A nanobody against an FeS cluster biogenesis domain-containing protein

The target is an FeS cluster biogenesis domain-containing protein from Bacillales, or possibly one domain of it.

Target sequence: MNSETYIDFIFARKAADSGFSQEIDSLLAELFPSKRISWYLDEKVSEGADVVIAEIKGMSPFQNEDEAIEFIEQRAGDTFWEYLQGYKIFIYPNKRGCGSCGTH

Starting nanobody: QVQLVESGGGMVQPGGSLRLSCAASGFDIFISYLSWVRRAPGKGPEWVSTINGILATISYAESVEGRFTISRDNAKNTLYLQMNSLKPEDTALYYCAKARQKFRRLRFLYWGQGTQVTVSS

A model of the two together, with the target as the first chain:
């Protein structure tokens, strides 16, 4: 069904001229095509590195962290994994109080 | 073109210390996951320690925690393992490895040739 979904990622690369936030935005758009998932990107300055913190929030069909992990592992490319430095995944599935109560 | 060269192994008595070095080329250790892995005679590889490049997060196998210290010098592109209070069971060929972390899984992509550590009376 639908789960409140919160995902934080920390991405980093060796510092370059520009474009890291835009590159991360494109990677996340490819990874999460659903309109029910959105993200905020916070670019940080670090000595010698470009760093982007992604705060991802929305509704997903994931029932737990393992399902989210499997989904991401199957979709993410090598560049995503090269940049990824840390993660947190919180999945809060909606549980119906009485499933199938009053079935015809 | 990725290359990892370990050095600093040798023979030492129990309770002694050694410092291993791993010179890296073809990539920057600053942004990489780097690990020490060891292989005792007749056994498979055993993970020892990992350092995450940017976050500098460090982890150790339970068997070495408190005795071994992983560190790096980004200017020299070199990884270190300080080994104190050495025991005979630490005898192994020690490898430096470039790793990739996919969430909960650590995969070793490139390895050095290893440096031998022998702890005996």
């Amino acid at each position: 069904m639908n789960s409140e979904t919160y995902i934080d990622f920390i991405f980093a690369r060796k510092a370059a001229d520009s474009g890291f936030s835009q590159e991360i935005d494109s990677l996340l758009a490819e990874l999460f095509p659903s309109k029910r998932i959105s993200w905020y990107l916070d670019e940080k300055v670090s000595e010698g590195a470009d760093v982007v913190i992604a705060e991802i929030k929305g509704m997903s069909p994931f029932q737990n962290e393992d399902e989210a992990i499997e989904f991401i592992e199957q979709r993410a490319g090598d560049t995503f994994w090269e940049y990824l430095q840390g993660y947190k995944i919180f999945i809060y599935p909606n549980k119906r109080g009485c499933g199938s109560c009053g079935t015809h | 073109q990725v290359q990892l060269v370990e050095s600093g192994g040798g023979m030492v008595q129990p309770g002694g210390s050694l410092r291993l070095s791993c010179a890296a080329s073809g990539f920057d250790i600053f942004i990489s996951y780097l690990s020490w892995v060891r292989r005792a005679p007749g056994k498979g590889p055993e993970w020892v320690s990992t350092i995450n490049g940017i976050l500098a997060t460090i982890s150790y196998a339970e068997s070495v925690e408190g005795r071994f210290t992983i560190s790096r010098d980004n200017a020299k592109n070199t990884l270190y393992l300080q080994m104190n209070s050495l025991k005979p069971e630490d005898t192994a060929l020690y490898y430096c490895a470039k790793a990739r972390q996919k969430f909960r899984r650590l995969r070793f992509l490139y390895w050095g040739q290893g440096t031998q550590v022998t702890v005996s009376s």

The site spans strands and helices. The target's strands present A12, R13, K14 and Q85 to the nanobody's CDR1 and CDR2 loops. Its helices offer CDR3 the nonpolar I69, I72 and W81 among the acidic D66, E73 and D78. Numbering is sequential along each chain and follows no antibody scheme.

All structures and binding changes are computed predictions, not measurements. Each round mutates the best design so far.

Round 1. The Y33E variant is predicted to bind far more weakly than the starting design. The binder's tyrosine hydrogen-bonds to the backbone of target Q85, whereas the glutamate variant cannot be placed reliably. A negative charge may be unwelcome beside this strand.

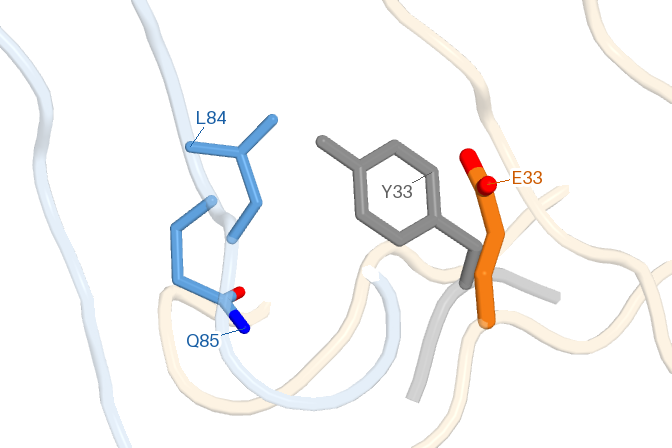
Y33E beside target L84 and Q85, with the old side chain gray, the new one orange and target residues blue. Throughout, dashed lines are the polar contacts of just the one model drawn; the text goes by what most predictions agree on, which may be fewer bonds.

Round 2. After R104K, predicted binding appears about unchanged. Lysine, like arginine, forms a salt bridge with target D66 and lies against I69, suggesting that either long cation serves. Binder L55 also picks up target I10, but with no clear gain, R104 stays.

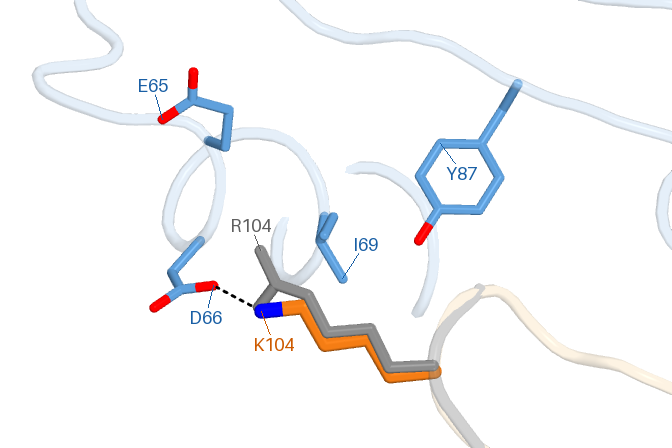
R104K with target E65, D66, I69 and Y87.

Round 3. With N52R, modelled engagement of the target remains much the same. The asparagine's hydrogen bond to the backbone of target Q85 disappears, and arginine finds no lasting partner. Binder I31 and L55 also lose touch with target K14 and Q85, respectively. These contacts seem to matter little here, and N52 is retained.

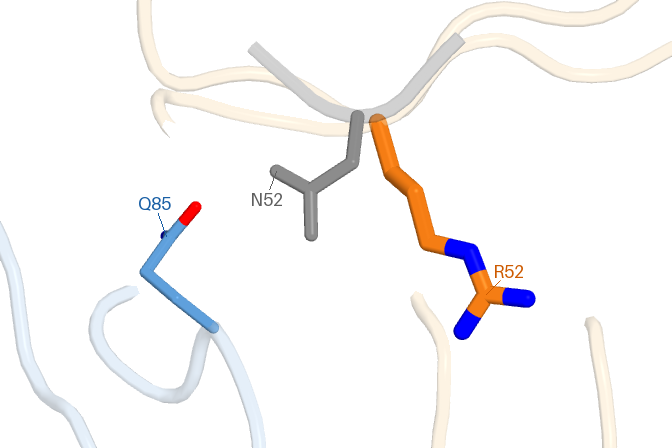
N52R beside target Q85.

Round 4. As far as predicted binding goes, K102W is highly detrimental. The binder's lysine rests against target W81, while the tryptophan variant has no dependable binding geometry. A rigid double ring may not fit where a flexible chain does.

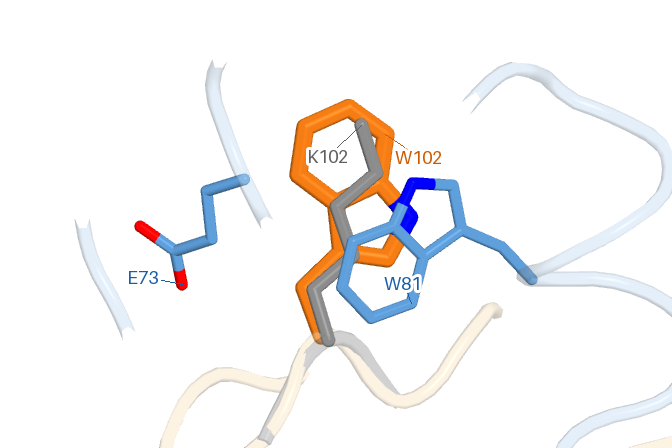
K102W with target E73 and W81.

Round 5. D28R makes predicted binding weaker. The binder's aspartate lies against target K14 and forms a salt bridge with it. The variant's placement is uncertain, but reversing the charge plausibly turns attraction into repulsion.

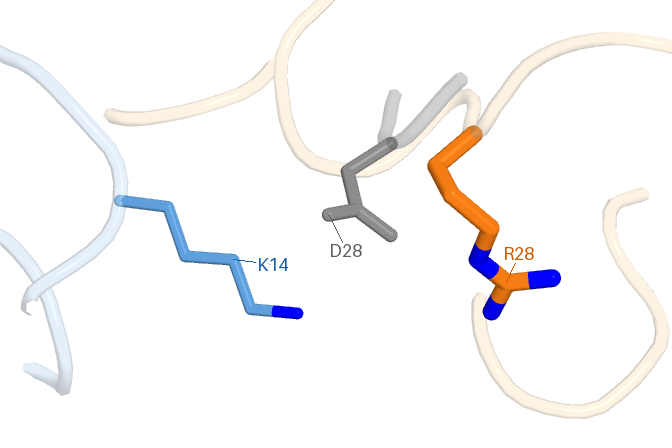
D28R beside target K14.

Round 6. Compared with the best design so far, the R104Y variant is expected to bind more weakly. Its contacts are unresolved, but neutral tyrosine cannot reproduce the arginine's salt bridge with target D66, which lysine preserves.

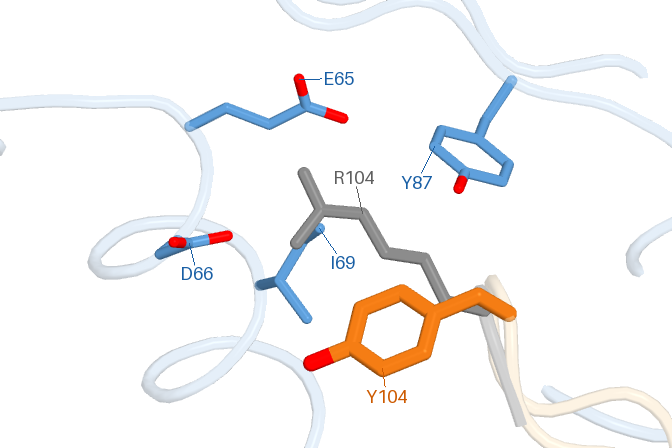
R104Y with target E65, D66, I69 and Y87.

Round 7. After I31V and R104W together, computed binding appears greatly reduced. Binder I31 ordinarily touches target R13 and K14, and binder R104 pairs with target D66. Valine shortens one side chain and tryptophan removes the other's charge, but the modelled complex is unreliable and neither effect is isolated.

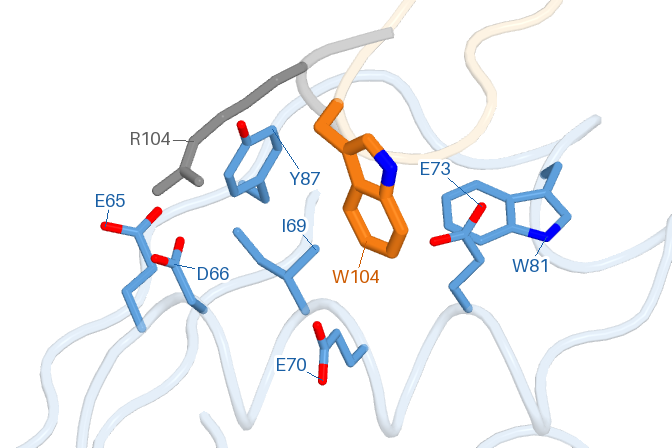
R104W among target residues including E65, D66, I69 and W81.

Round 8. With Y33S and R104A, predicted engagement wanes. Serine is probably too short for the tyrosine's hydrogen bond to target Q85, and alanine cannot form a salt bridge with target D66. No trustworthy arrangement emerges, and each mutation's share is unknown.

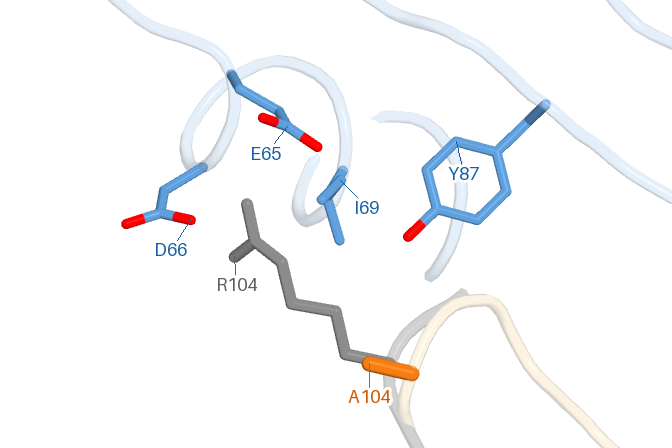
R104A with target E65, D66, I69 and Y87.

Round 9. For modelled binding, the pair N52L and K102R is strongly detrimental. Leucine lacks the amide available for bonding to target Q85, and arginine brings a broader charged tip to the position beside target W81. With the variant's placement in doubt, the contacts do not explain so large a loss. The starting design still stands.

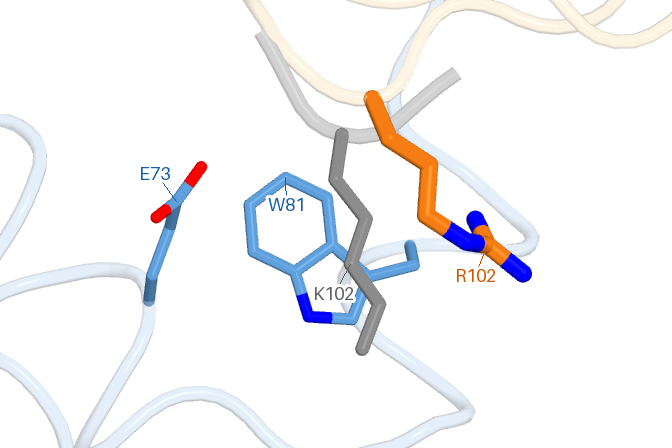
K102R with target E73 and W81.

Round 10. I31L makes predicted binding stronger. Leucine keeps the contacts with target R13 and K14 and adds A12, while its backbone gains a hydrogen bond to target Q85. Moving the side-chain branch outward may let CDR1 settle more closely against the strands. L31 is carried forward.

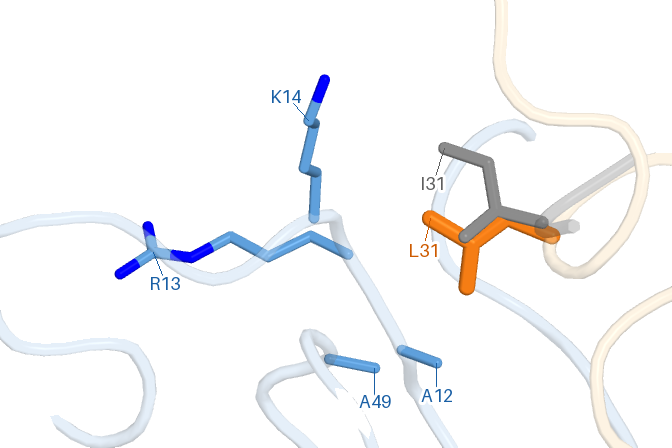
I31L with target A12, R13, K14 and A49.

Round 11. The L31N variant is predicted to bind more weakly than the best design so far. Asparagine only grazes target K14 and E82, giving up the leucine's packing and backbone hydrogen bond. Binder F30 gains target K14, and binder I54 gains target R13 and A49, apparently without making up the loss. L31 stays.

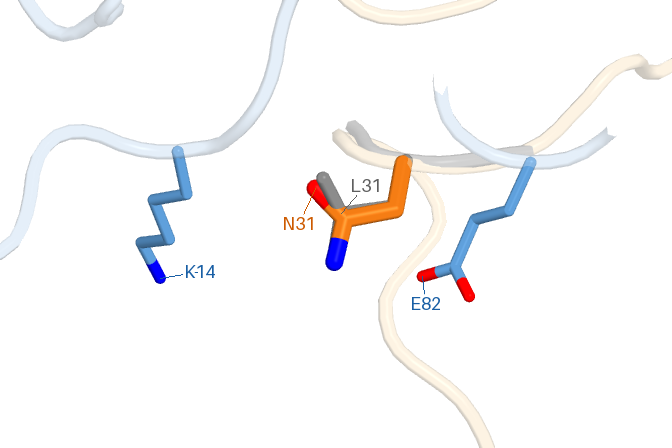
L31N with target K14 and E82, the old binder superimposed on the new pose.

Round 12. After R107I, computed binding appears improved. Neither residue at this CDR3 position makes sustained contact with the target, so the contacts offer no explanation, though an effect on loop shape is possible. I107 is carried forward.

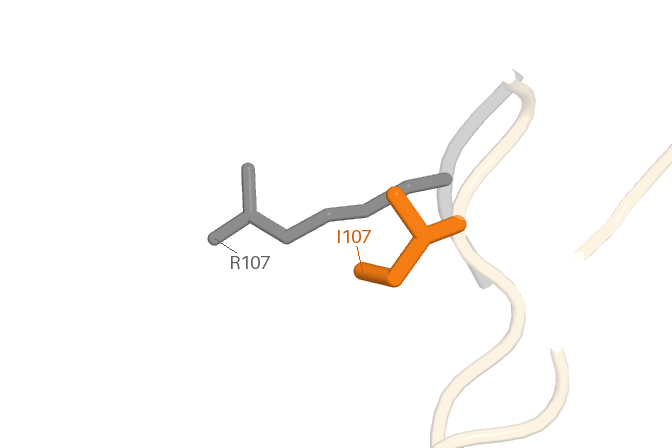
R107I, with no target residue near enough to draw.

Round 13. With F103L and R104S, modelled engagement declines. Leucine retains target I69, I72, W81 and Y87 but loses the ring's packing against F9, E73 and L84. Serine gives up the arginine's salt bridges, by now with both target E65 and D66. New hydrogen bonds to target E73 and Y87 seem insufficient compensation, although the two mutations cannot be judged separately. Neither is kept.

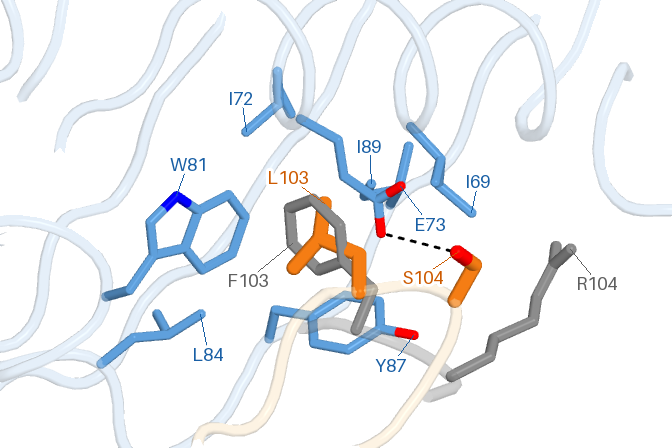
F103L and R104S among target residues including I69, E73, W81 and Y87.

Round 14. In terms of predicted binding, L55I with Q101Y is detrimental. Isoleucine touches target Q85 as leucine does, and tyrosine lies against target L84 and Y87 where glutamine merely brushes W81. The added packing leaves the decline unexplained, and both mutations are dropped.

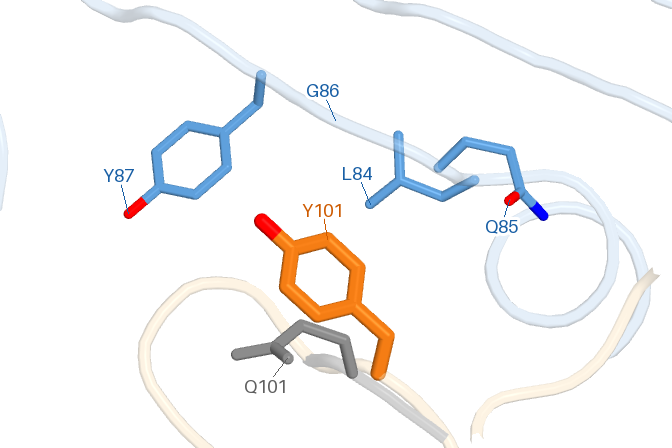
Q101Y with target L84, Q85, G86 and Y87.

Round 15. D28N makes predicted binding much weaker. Asparagine loses both the salt bridge and the packing with target K14, and binder F30 parts from target G48. Because the amide nearly matches aspartate in size, the missing charge is the likely cause.

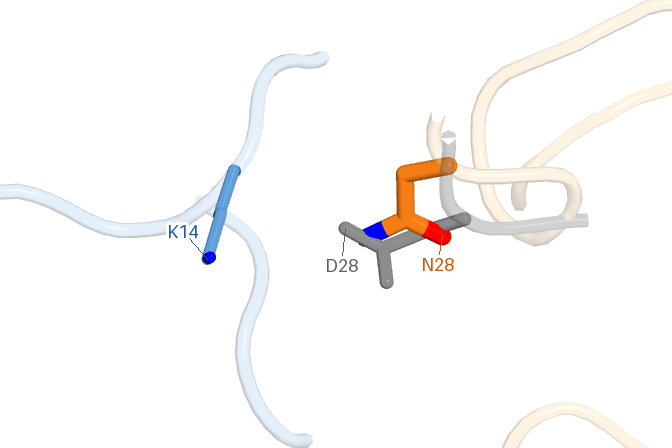
D28N beside target K14.

Round 16. The Y33A variant is expected to bind more tightly than the best design so far. Alanine gives up the hydrogen bond to the backbone of target Q85 and makes no persistent contact, so the gain has no direct explanation. A small, neutral residue may give neighbouring loops room without introducing the charge of glutamate. A33 is carried forward.

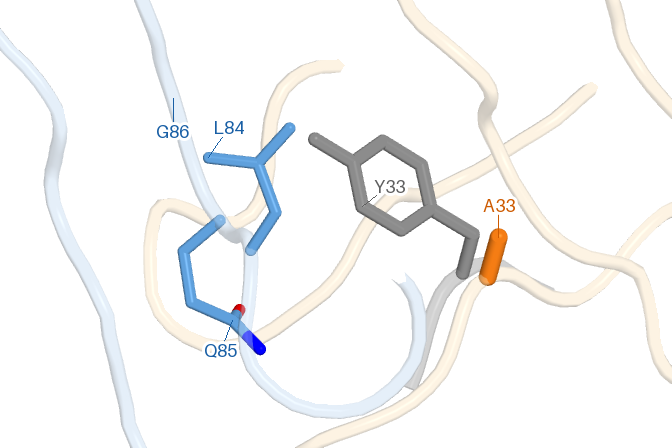
Y33A with target L84, Q85 and G86.

Round 17. With D28E and N52F, predicted engagement intensifies. Glutamate preserves the salt bridge and packing with target K14. Phenylalanine rests against target Q85, whereas binder N52 by this stage has no regular partner. The longer acid, the new ring or both could be responsible, and both are kept.

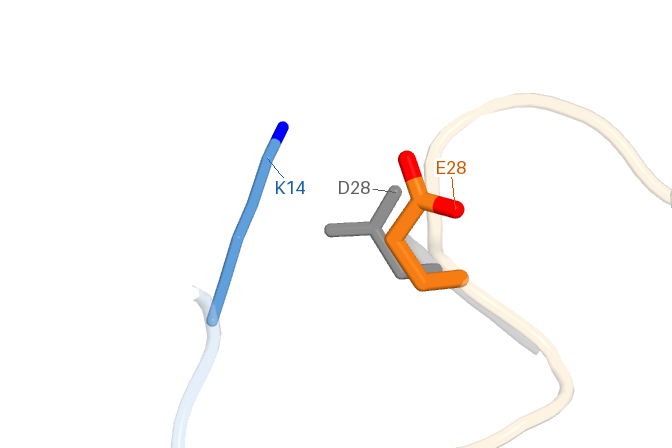
D28E beside target K14.

Round 18. As far as computed binding goes, R100Y is detrimental. The binder's arginine forms a salt bridge with target D78 and leans on W81. Tyrosine touches both, and target E82 too, but a neutral ring probably suits these acidic neighbours less than a cation does. R100 stays.

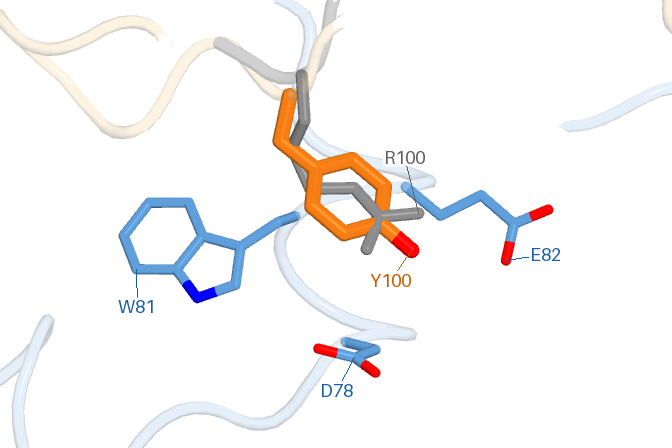
R100Y with target D78, W81 and E82.

The best design overall carries D28E, I31L, Y33A, N52F and R107I. It is predicted to bind far better than the start, and its interface is modelled with confidence.

Final nanobody: QVQLVESGGGMVQPGGSLRLSCAASGFEIFLSALSWVRRAPGKGPEWVSTIFGILATISYAESVEGRFTISRDNAKNTLYLQMNSLKPEDTALYYCAKARQKFRRLIFLYWGQGTQVTVSS

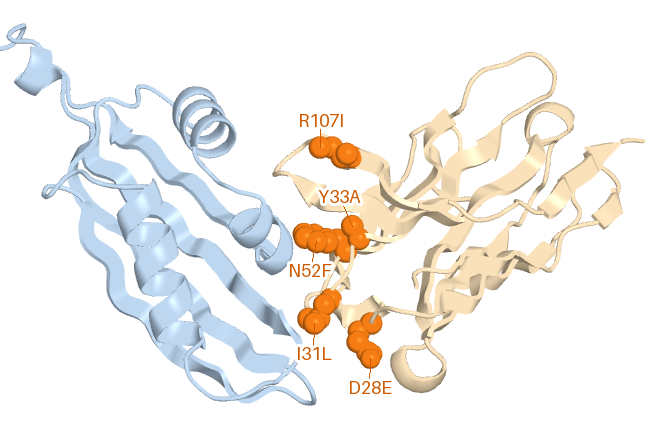
The final complex, with the target pale blue, the binder pale orange and side chains that differ from the start as orange spheres.

Against the target's helices, the predictions favor an aromatic anchor flanked by cations. Binder F103 sits among target F9, I69, I72, W81, L84 and Y87, although its contribution is never tested alone. Binder R100 pairs with target D78, binder R104 with target E65 and D66, and the untested binder R105 with target E73. Lysine also serves at binder position 104, and is the preferred residue among those tried at 102.

Against the strands, they favor an acid at binder position 28 for target K14, and leucine at 31 to lie along target R13 and K14. Binder F52 beside target Q85 is favored in company with binder E28. Binder A33 and I107 help without lasting contact. The changes to avoid in the binder are removing the charge at 28, 100 or 104, placing glutamate at 33 or asparagine at 31, and putting tryptophan at 102.